# Designing a minibinder against a bacterial thioesterase

The starting design is a 63-residue, three-helix minibinder that meets its target, a bacterial thioesterase, mainly through helix 3.

Target sequence: MTLSEEQREQIKTHAGRAFPFVERCGVETLEVDRGYCRMRMPLAPNHNHVGTMYAGALYTLAELPGGVIYMTSFDTSRFYPIVKDMQIRFRRPATTDIEVEVRISEEEVQRVQAEAEANGKCDFAWDTELKNSHGEVVATTRNLYQLRRIGQ

Starting design: SKEFARKVEEVKKRIADNKDLSYDAGEKIVKDFFKENPELNDDQKTQLGKLQYWAFQLQLERQ

Structure prediction before any mutation:
């Protein structure tokens, strides 16, 4: 089900102010929908002493879509997520603003919720590619989450 | 536990009954609930804290 333009703007505003570190980074939420999130980490406030993007900022950019996808795509009255594991590989120096794009299919959302309802929990995962302004991959991640039933 | 399940339902009721369904209003409800229930452990607080997302989702649904 597609979110309205007003709903998308409210989600984007919330995501950029989720907590003080995210706000200080200046992360931009470019697009959100059910099963979809695209974000950008600006280079300028987040460079290291040599002018490339701080590795922690890249990690943050790769992780933030998890909370957005949870909010847009899962039943938050019944389930909550945890981050079980996250692996990042740095492929190329990050010398521009960096973007991430995450999708999860409706089939996968329903599978994960059905399993979490039946068994109390279900793992789910995705990979990300962090891309510079030229479309080149500067880092890749593997994000492992677990959806859990609330009230156990 | 049955006691914790009741607490989850109490927080949900407070959120759903509140005139202000914003995320910030949900956060306040949850934080006040923590003060009222100092026996809650970290896992329980984590679960209840996630209901702030439900408050926001509910706000979106009622627009």
């Amino acid at each position: 089900m597609t979110l309205s333009e007003e709903q998308r703007e409210q989600i984007k505003t919330h995501a950029g102010r989720a907590f003080p570190f995210v706000e200080r980074c200046g992360v931009e939420t470019l697009e959100v929908d059910r099963g979809y999130c695209r974000m950008r980490m600006p280079l300028a406030p987040n460079h290291n002493h040599v002018g490339t993007m701080y590795a922690g900022a890249l990690y943050t950019l790769a992780e933030l879509p998890g909370g957005v996808i949870y909010m847009t795509s899962f039943d938050t009255s019944r389930f909550y997520p945890i981050v079980k594991d996250m692996q990042i590989r740095f492929r190329r120096p990050a010398t521009t603003d960096i973007e991430v794009e995450v999708r999860i299919s409706e089939e996968e959302v329903q599978r994960v919720q059905a399993e979490a309802e039946a068994n109390g929990k279900c793992d789910f995962a995705w990979d990300t590619e962090l891309k510079n302004s030229h479309g080149e991959v500067v880092a890749t991640t593997r994000n492992l989450y677990q959806l859990r039933r609330i009230g156990q | 536990s049955k006691e914790f399940a009741r607490k989850v339902e109490e927080v949900k009721k407070r959120i759903a009954d509140n005139k202000d369904l914003s995320y910030d209003a949900g956060e306040k409800i949850v934080k006040d609930f923590f003060k009222e229930n100092p026996e809650l452990n970290d896992d329980q607080k984590t679960q209840l804290g996630k209901l702030q997302y439900w408050a926001f989702q509910l706000q979106l649904e009622r627009q």

Helix 3 runs from the target's Y80, past Y70, M71 and the loop containing T76, to a target helix bearing Q7, Q10, I11 and H14. Binder helix 1 touches the target's S77, I150 and G151, while helix 2 reaches H14. All structures and binding effects here are computed predictions, not experimental measurements.

Each round swaps binder residues in the baseline, the best design up to that point.

## Round 1: N18S/W54Y

The binder's N18 sits in a loop with no lasting target contact. W54, in helix 3, rests against the target's T76 and S77 and hydrogen-bonds to T76 through its own backbone.

The variant is expected to be a stronger binder and becomes the baseline. Y54 repeats the tryptophan's contacts and S18 stays clear of the target, so the contacts neither explain the gain nor assign it to one swap.

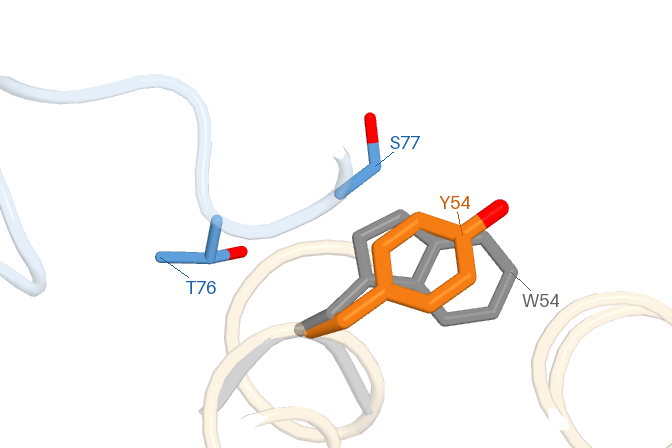
W54Y beside the target's T76 and S77, with the old side chain in gray, the new one in orange and target residues in blue. Only one of the repeated predictions is pictured each time, with dashes for its possible hydrogen bonds; the text counts only contacts that most of the models share.

## Round 2: F56D

F56, in helix 3, lies against the target's Q10, I11, H14 and M71.

With aspartate here, the design is expected to be a much weaker binder, and the swap is dropped. The variant has no reliably predicted placement. A short, charged side chain probably cannot replace a ring covering the nonpolar I11 and M71.

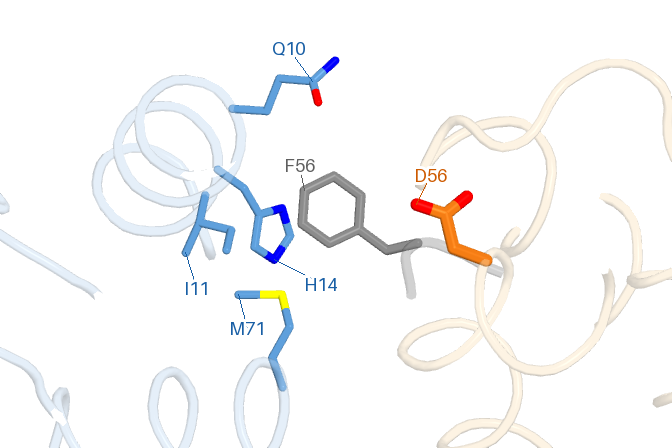
F56D, overlaid on the earlier design's pose, with the target's Q10, I11, H14 and M71.

## Round 3: K50F

K50, in helix 3, touches only Y80 on the target.

Phenylalanine is expected to make a stronger binder and joins the baseline. F50 keeps Y80 and also reaches Y70 and P81. A flat, hydrophobic ring likely suits these tyrosines and the proline better than a flexible, charged lysine does.

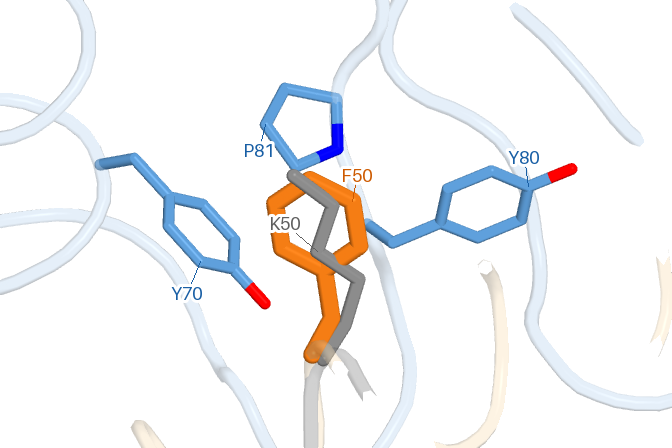
K50F with the target's Y70, Y80 and P81.

## Round 4: F50L/Q57G

F50 spans the target's Y70, Y80 and P81. Farther along helix 3, Q57 hydrogen-bonds to the target backbone at M71, F74 and T76, and also to the T76 side chain.

This pair is expected to give a much weaker binder, so the baseline stands. L50 retains only Y80 and G57 just grazes T76, although the binder's Y53 gains contacts with H14 and T76. Either loss could be responsible, and glycine may also destabilize the helix.

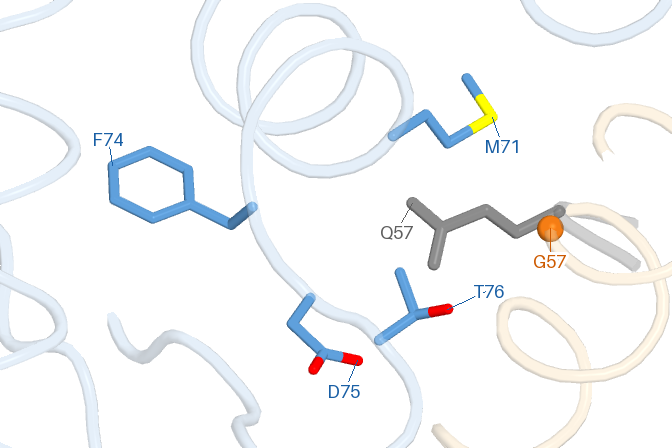
Q57G with the target's M71, F74, D75 and T76.

## Round 5: V8K

V8, in helix 1, leans on the target's I150.

The lysine version is expected to be a weaker binder and is set aside. K8 still touches I150 and adds a hydrogen bond to its backbone. Elsewhere, the binder's L51 reaches I150 while F56 loses H14. The new bond may not repay the cost of placing a charge beside a hydrophobic side chain.

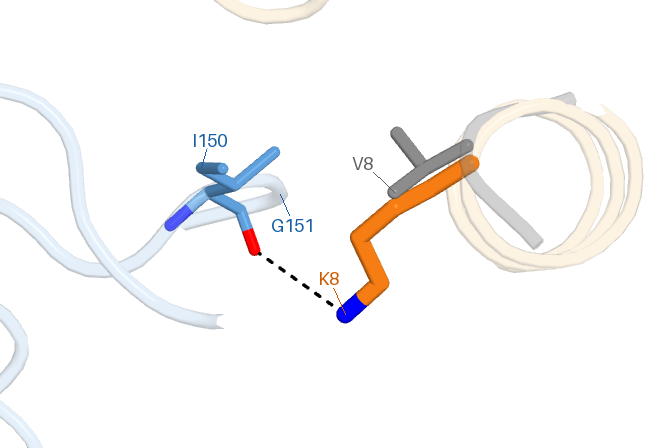
V8K with the target's I150 and G151.

## Round 6: F50V/Q57S

These swaps replace the ring on the target's Y70, Y80 and P81 and the glutamine bonded to M71, F74 and T76.

The result is expected to be a weaker binder and is not kept. V50 misses P81, S57 bonds to T76 but not to the target backbone, and the binder's Y54 loses its bond to T76. Both new side chains seem too short, though their effects cannot be separated.

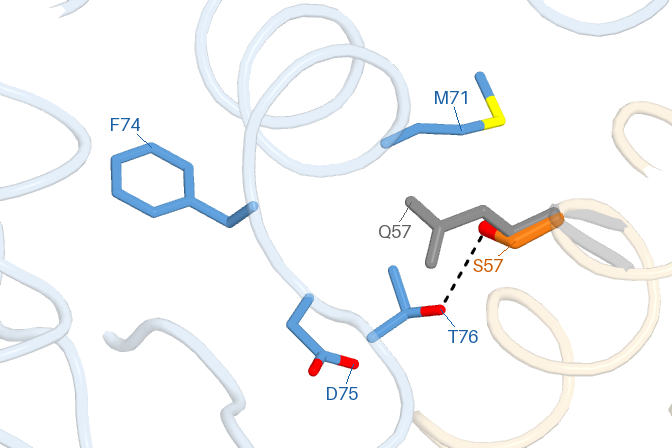
Q57S with the target's M71, F74, D75 and T76.

## Round 7: F50Y

This swap adds a hydroxyl to the binder ring that contacts the target's Y70, Y80 and P81.

The variant is expected to be an equally strong binder, or nearly so, and F50 stays. Y50 meets the same residues, and the binder's L51 picks up I150. The aromatic ring appears to be what counts, with the hydroxyl merely tolerated.

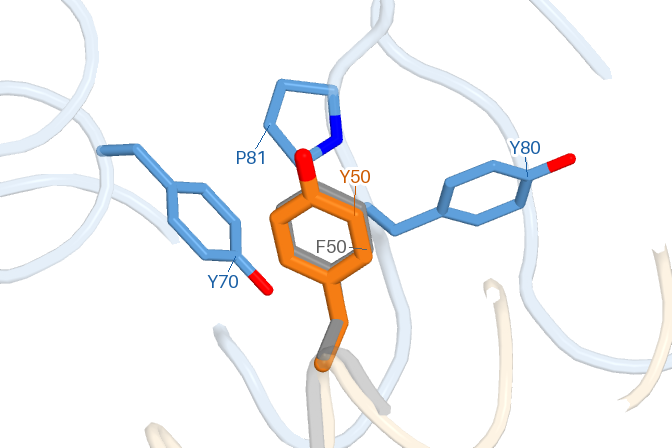
F50Y with the target's Y70, Y80 and P81.

## Round 8: Q47F/Q57H

Q47, in helix 3, lies against the target's Y80 and hydrogen-bonds to the backbone of G151 and Q152. Q57 bonds to M71, F74 and T76.

Together, the swaps are expected to produce a much weaker binder, and neither is kept. The predicted docking is too uncertain to read contacts from. Phenylalanine cannot make glutamine's hydrogen bonds and histidine offers a different geometry, so either could be at fault.

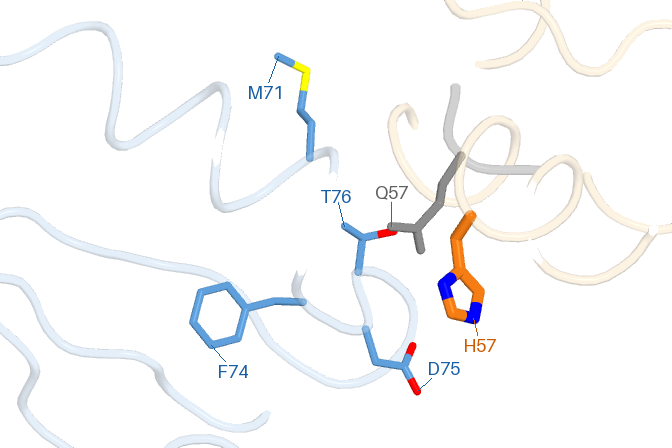
Q57H with the target's M71, F74, D75 and T76.

## Round 9: Q47V

Here Q47 changes alone, replacing the side chain that touches the target's Y80 and bonds to G151 and Q152.

A weaker binder is expected, and Q47 remains. V47 contacts Y80 and I150 but makes no hydrogen bonds. The added nonpolar contact apparently fails to make up for the amide's hold on the target backbone.

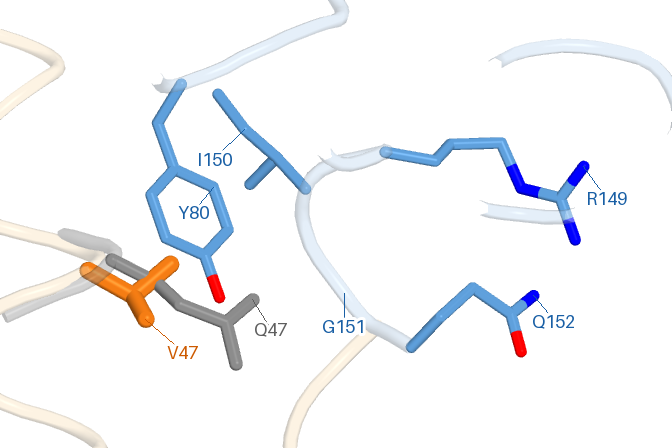
Q47V with the target's Y80 and R149 through Q152.

## Round 10: F50I/Y53F

F50 covers the target's Y70, Y80 and P81. One helical turn away, Y53 sits against Y70, M71 and T76.

The double swap is expected to be a much weaker binder and is discarded. I50 loses P81, while F53 keeps the tyrosine's contacts. Losing the ring at 50 is a plausible cause, but the missing hydroxyl at 53 may also matter.

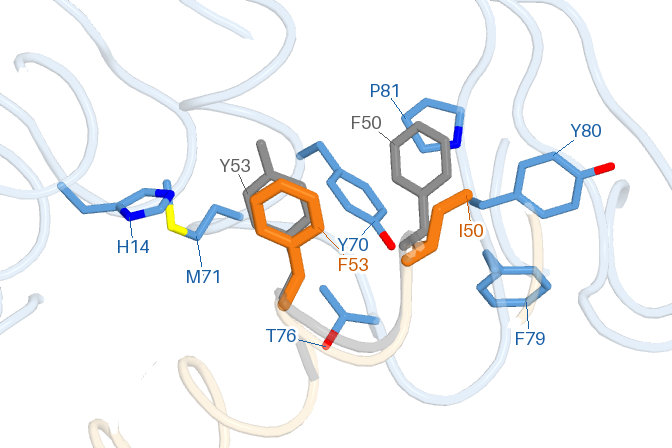
F50I/Y53F with target residues including H14, Y70, M71, T76, Y80 and P81.

## Round 11: Y54L

Y54 lies along the target's T76 and S77, with its own backbone hydrogen-bonded to T76.

Leucine is expected to yield a much weaker binder, leaving the baseline unchanged. L54 touches only S77, and the bond to T76 is gone. Because that bond comes from the binder's backbone, the ring may help by seating the helix against the loop.

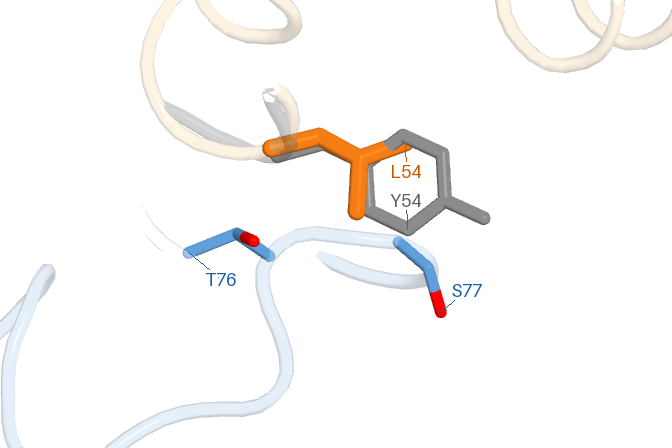
Y54L with the target's T76 and S77.

## Round 12: Y54I

The same tyrosine, against the target's T76 and S77, now becomes isoleucine.

This too is expected to be a much weaker binder, and Y54 stays. No dependable binding arrangement emerges. Taken with leucine, the result suggests that hydrophobicity is not enough here and that the loop favors a broad, flat side chain.

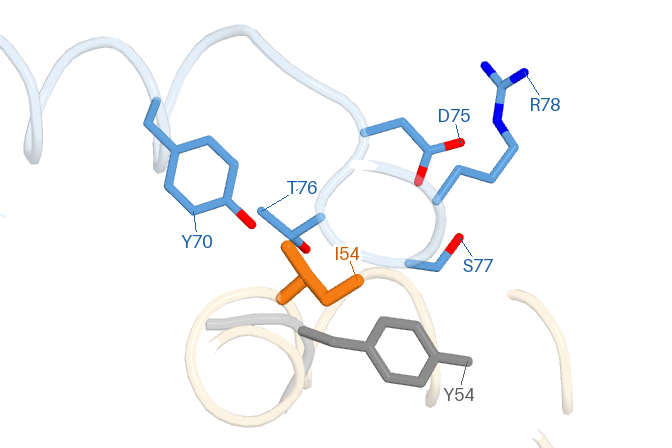
Y54I, overlaid on the earlier design's pose, with the target's Y70 and D75 through R78.

## Round 13: F4K

F4, near the start of helix 1, rests on the target's G151.

The swap is expected to make a weaker binder and is not carried forward. K4 still touches G151, so the contacts alone do not explain the drop. A ring may cover glycine's exposed backbone better than lysine can.

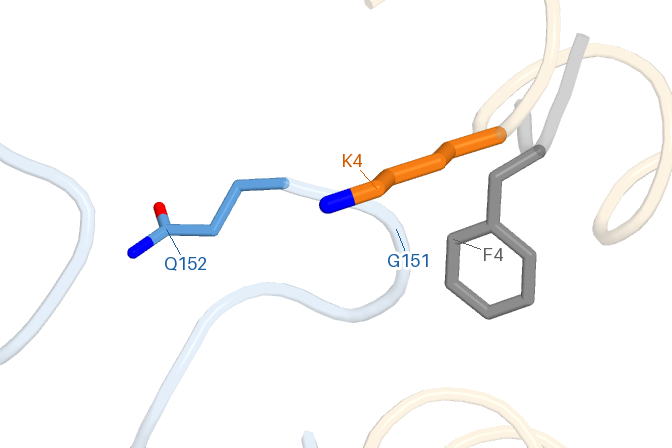
F4K with the target's G151 and Q152.

## Round 14: Y54W

Position 54, where tyrosine contacts the target's T76 and S77, returns to its original tryptophan.

The design is expected to be about as strong a binder as the baseline, which keeps Y54. W54 makes the same contacts, though the binder's Q57 loses its bond to the T76 backbone. Either ring seems to serve. This hints that N18S contributed in round 1, although position 50 has changed since then.

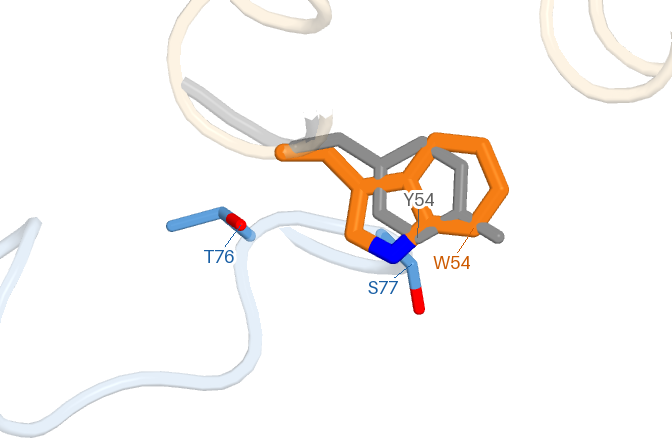
Y54W with the target's T76 and S77.

## Round 15: Y23F

Y23, in helix 2, contacts only H14 on the target.

Removing its hydroxyl is expected to give a stronger binder, and F23 enters the baseline. The ring now meets Q10, I11, H14 and M71, probably because it can settle onto this partly nonpolar patch without burying a polar group.

Other binder residues adjust. Y53 touches and hydrogen-bonds to H14, and L51 reaches I150. F56 gives up Q10 and H14, while the Y54 ring leaves T76.

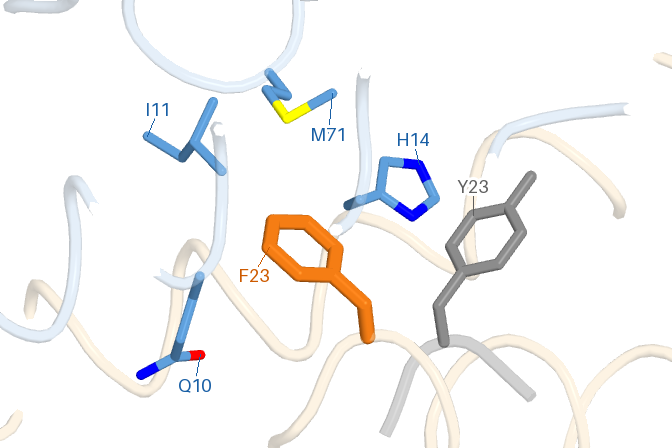
Y23F with the target's Q10, I11, H14 and M71.

## Round 16: Q57V/Q63P

In this baseline, Q57 hydrogen-bonds to the target's D75 and T76, including the T76 backbone. Q63, the binder's last residue, bonds to Q7.

The variant is expected to be a weaker binder and is dropped. V57 only brushes M71 and T76, and P63 has no persistent contact. The binder's F23 loses Q10, I11 and M71, while Y54, F56 and L60 each gain contact. The lost hydrogen bonds and the shift at F23 may both contribute, and neither swap can be singled out.

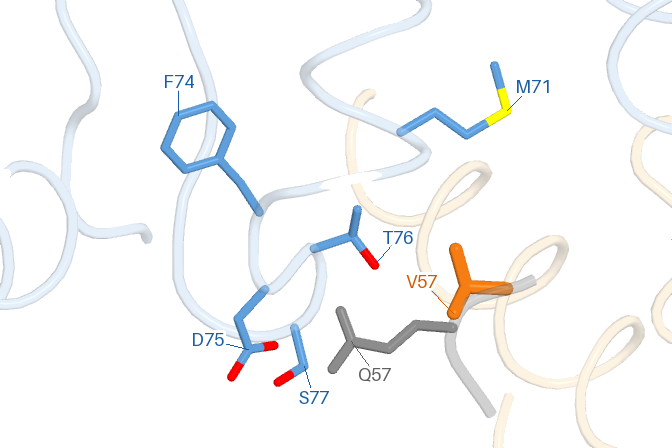
Q57V with the target's M71 and F74 through S77.

## Round 17: F50Y/F56I

F50 lies on the target's Y70, Y80 and P81, and F56 now sits against Q7 and I11.

These swaps are expected to leave a weaker binder, so the baseline holds. Y50 keeps the same partners, but I56 contacts H14 and M71 instead. The binder's F23 loses Q10, I11 and M71, while Y53 and L60 gain contacts. F50Y made little difference on an earlier baseline, which makes F56I the likelier cause, perhaps by disturbing the fit of F23.

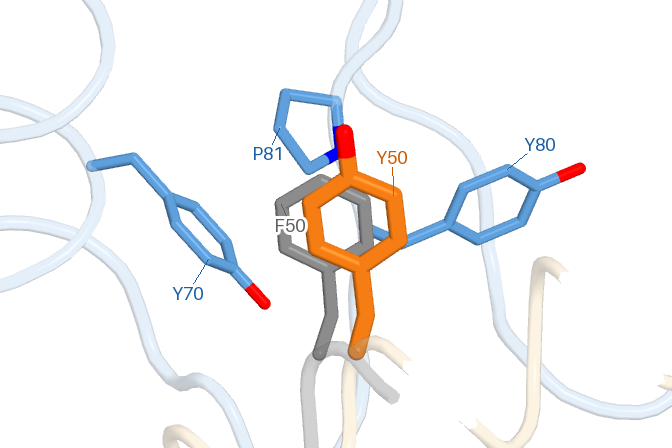
F50Y with the target's Y70, Y80 and P81.

## The resulting design

The best design is the round 15 baseline, N18S/Y23F/K50F/W54Y. It has a confidently modelled interface and is expected to be a much stronger binder than the starting design.

Final sequence: SKEFARKVEEVKKRIADSKDLSFDAGEKIVKDFFKENPELNDDQKTQLGFLQYYAFQLQLERQ

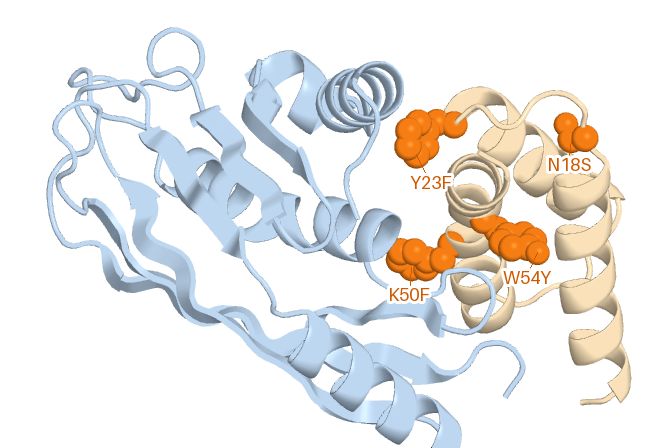
The final complex, with the target in pale blue, the binder in pale orange and side chains that differ from the start as orange spheres.

## What this target wants from a binder

The predictions favor aromatic rings along helix 3. Binder position 50 takes phenylalanine or tyrosine against the target's Y70, Y80 and P81, and position 54 takes tyrosine or tryptophan against the T76–S77 loop. Phenylalanine is preferred at 56, beside I11, and at 23 in helix 2, over I11, H14 and M71. Y53 links H14 with Y70, M71 and T76, though it is never changed alone.

Glutamines supply the polar anchors, with binder Q47 bonding to the target backbone at G151 and Q57 to the loop around T76. Every variant lacking either is predicted to bind more weakly, but the evidence at 57 comes entirely from paired swaps. In helix 1, F4 and V8 give nonpolar cover to the target's G151 and I150.

The predictions argue against lysine at binder positions 4 and 8, aspartate at 56, valine at 47, and leucine or isoleucine at 54. Aliphatic side chains at 50 also look unfavorable, though they appear only alongside other swaps.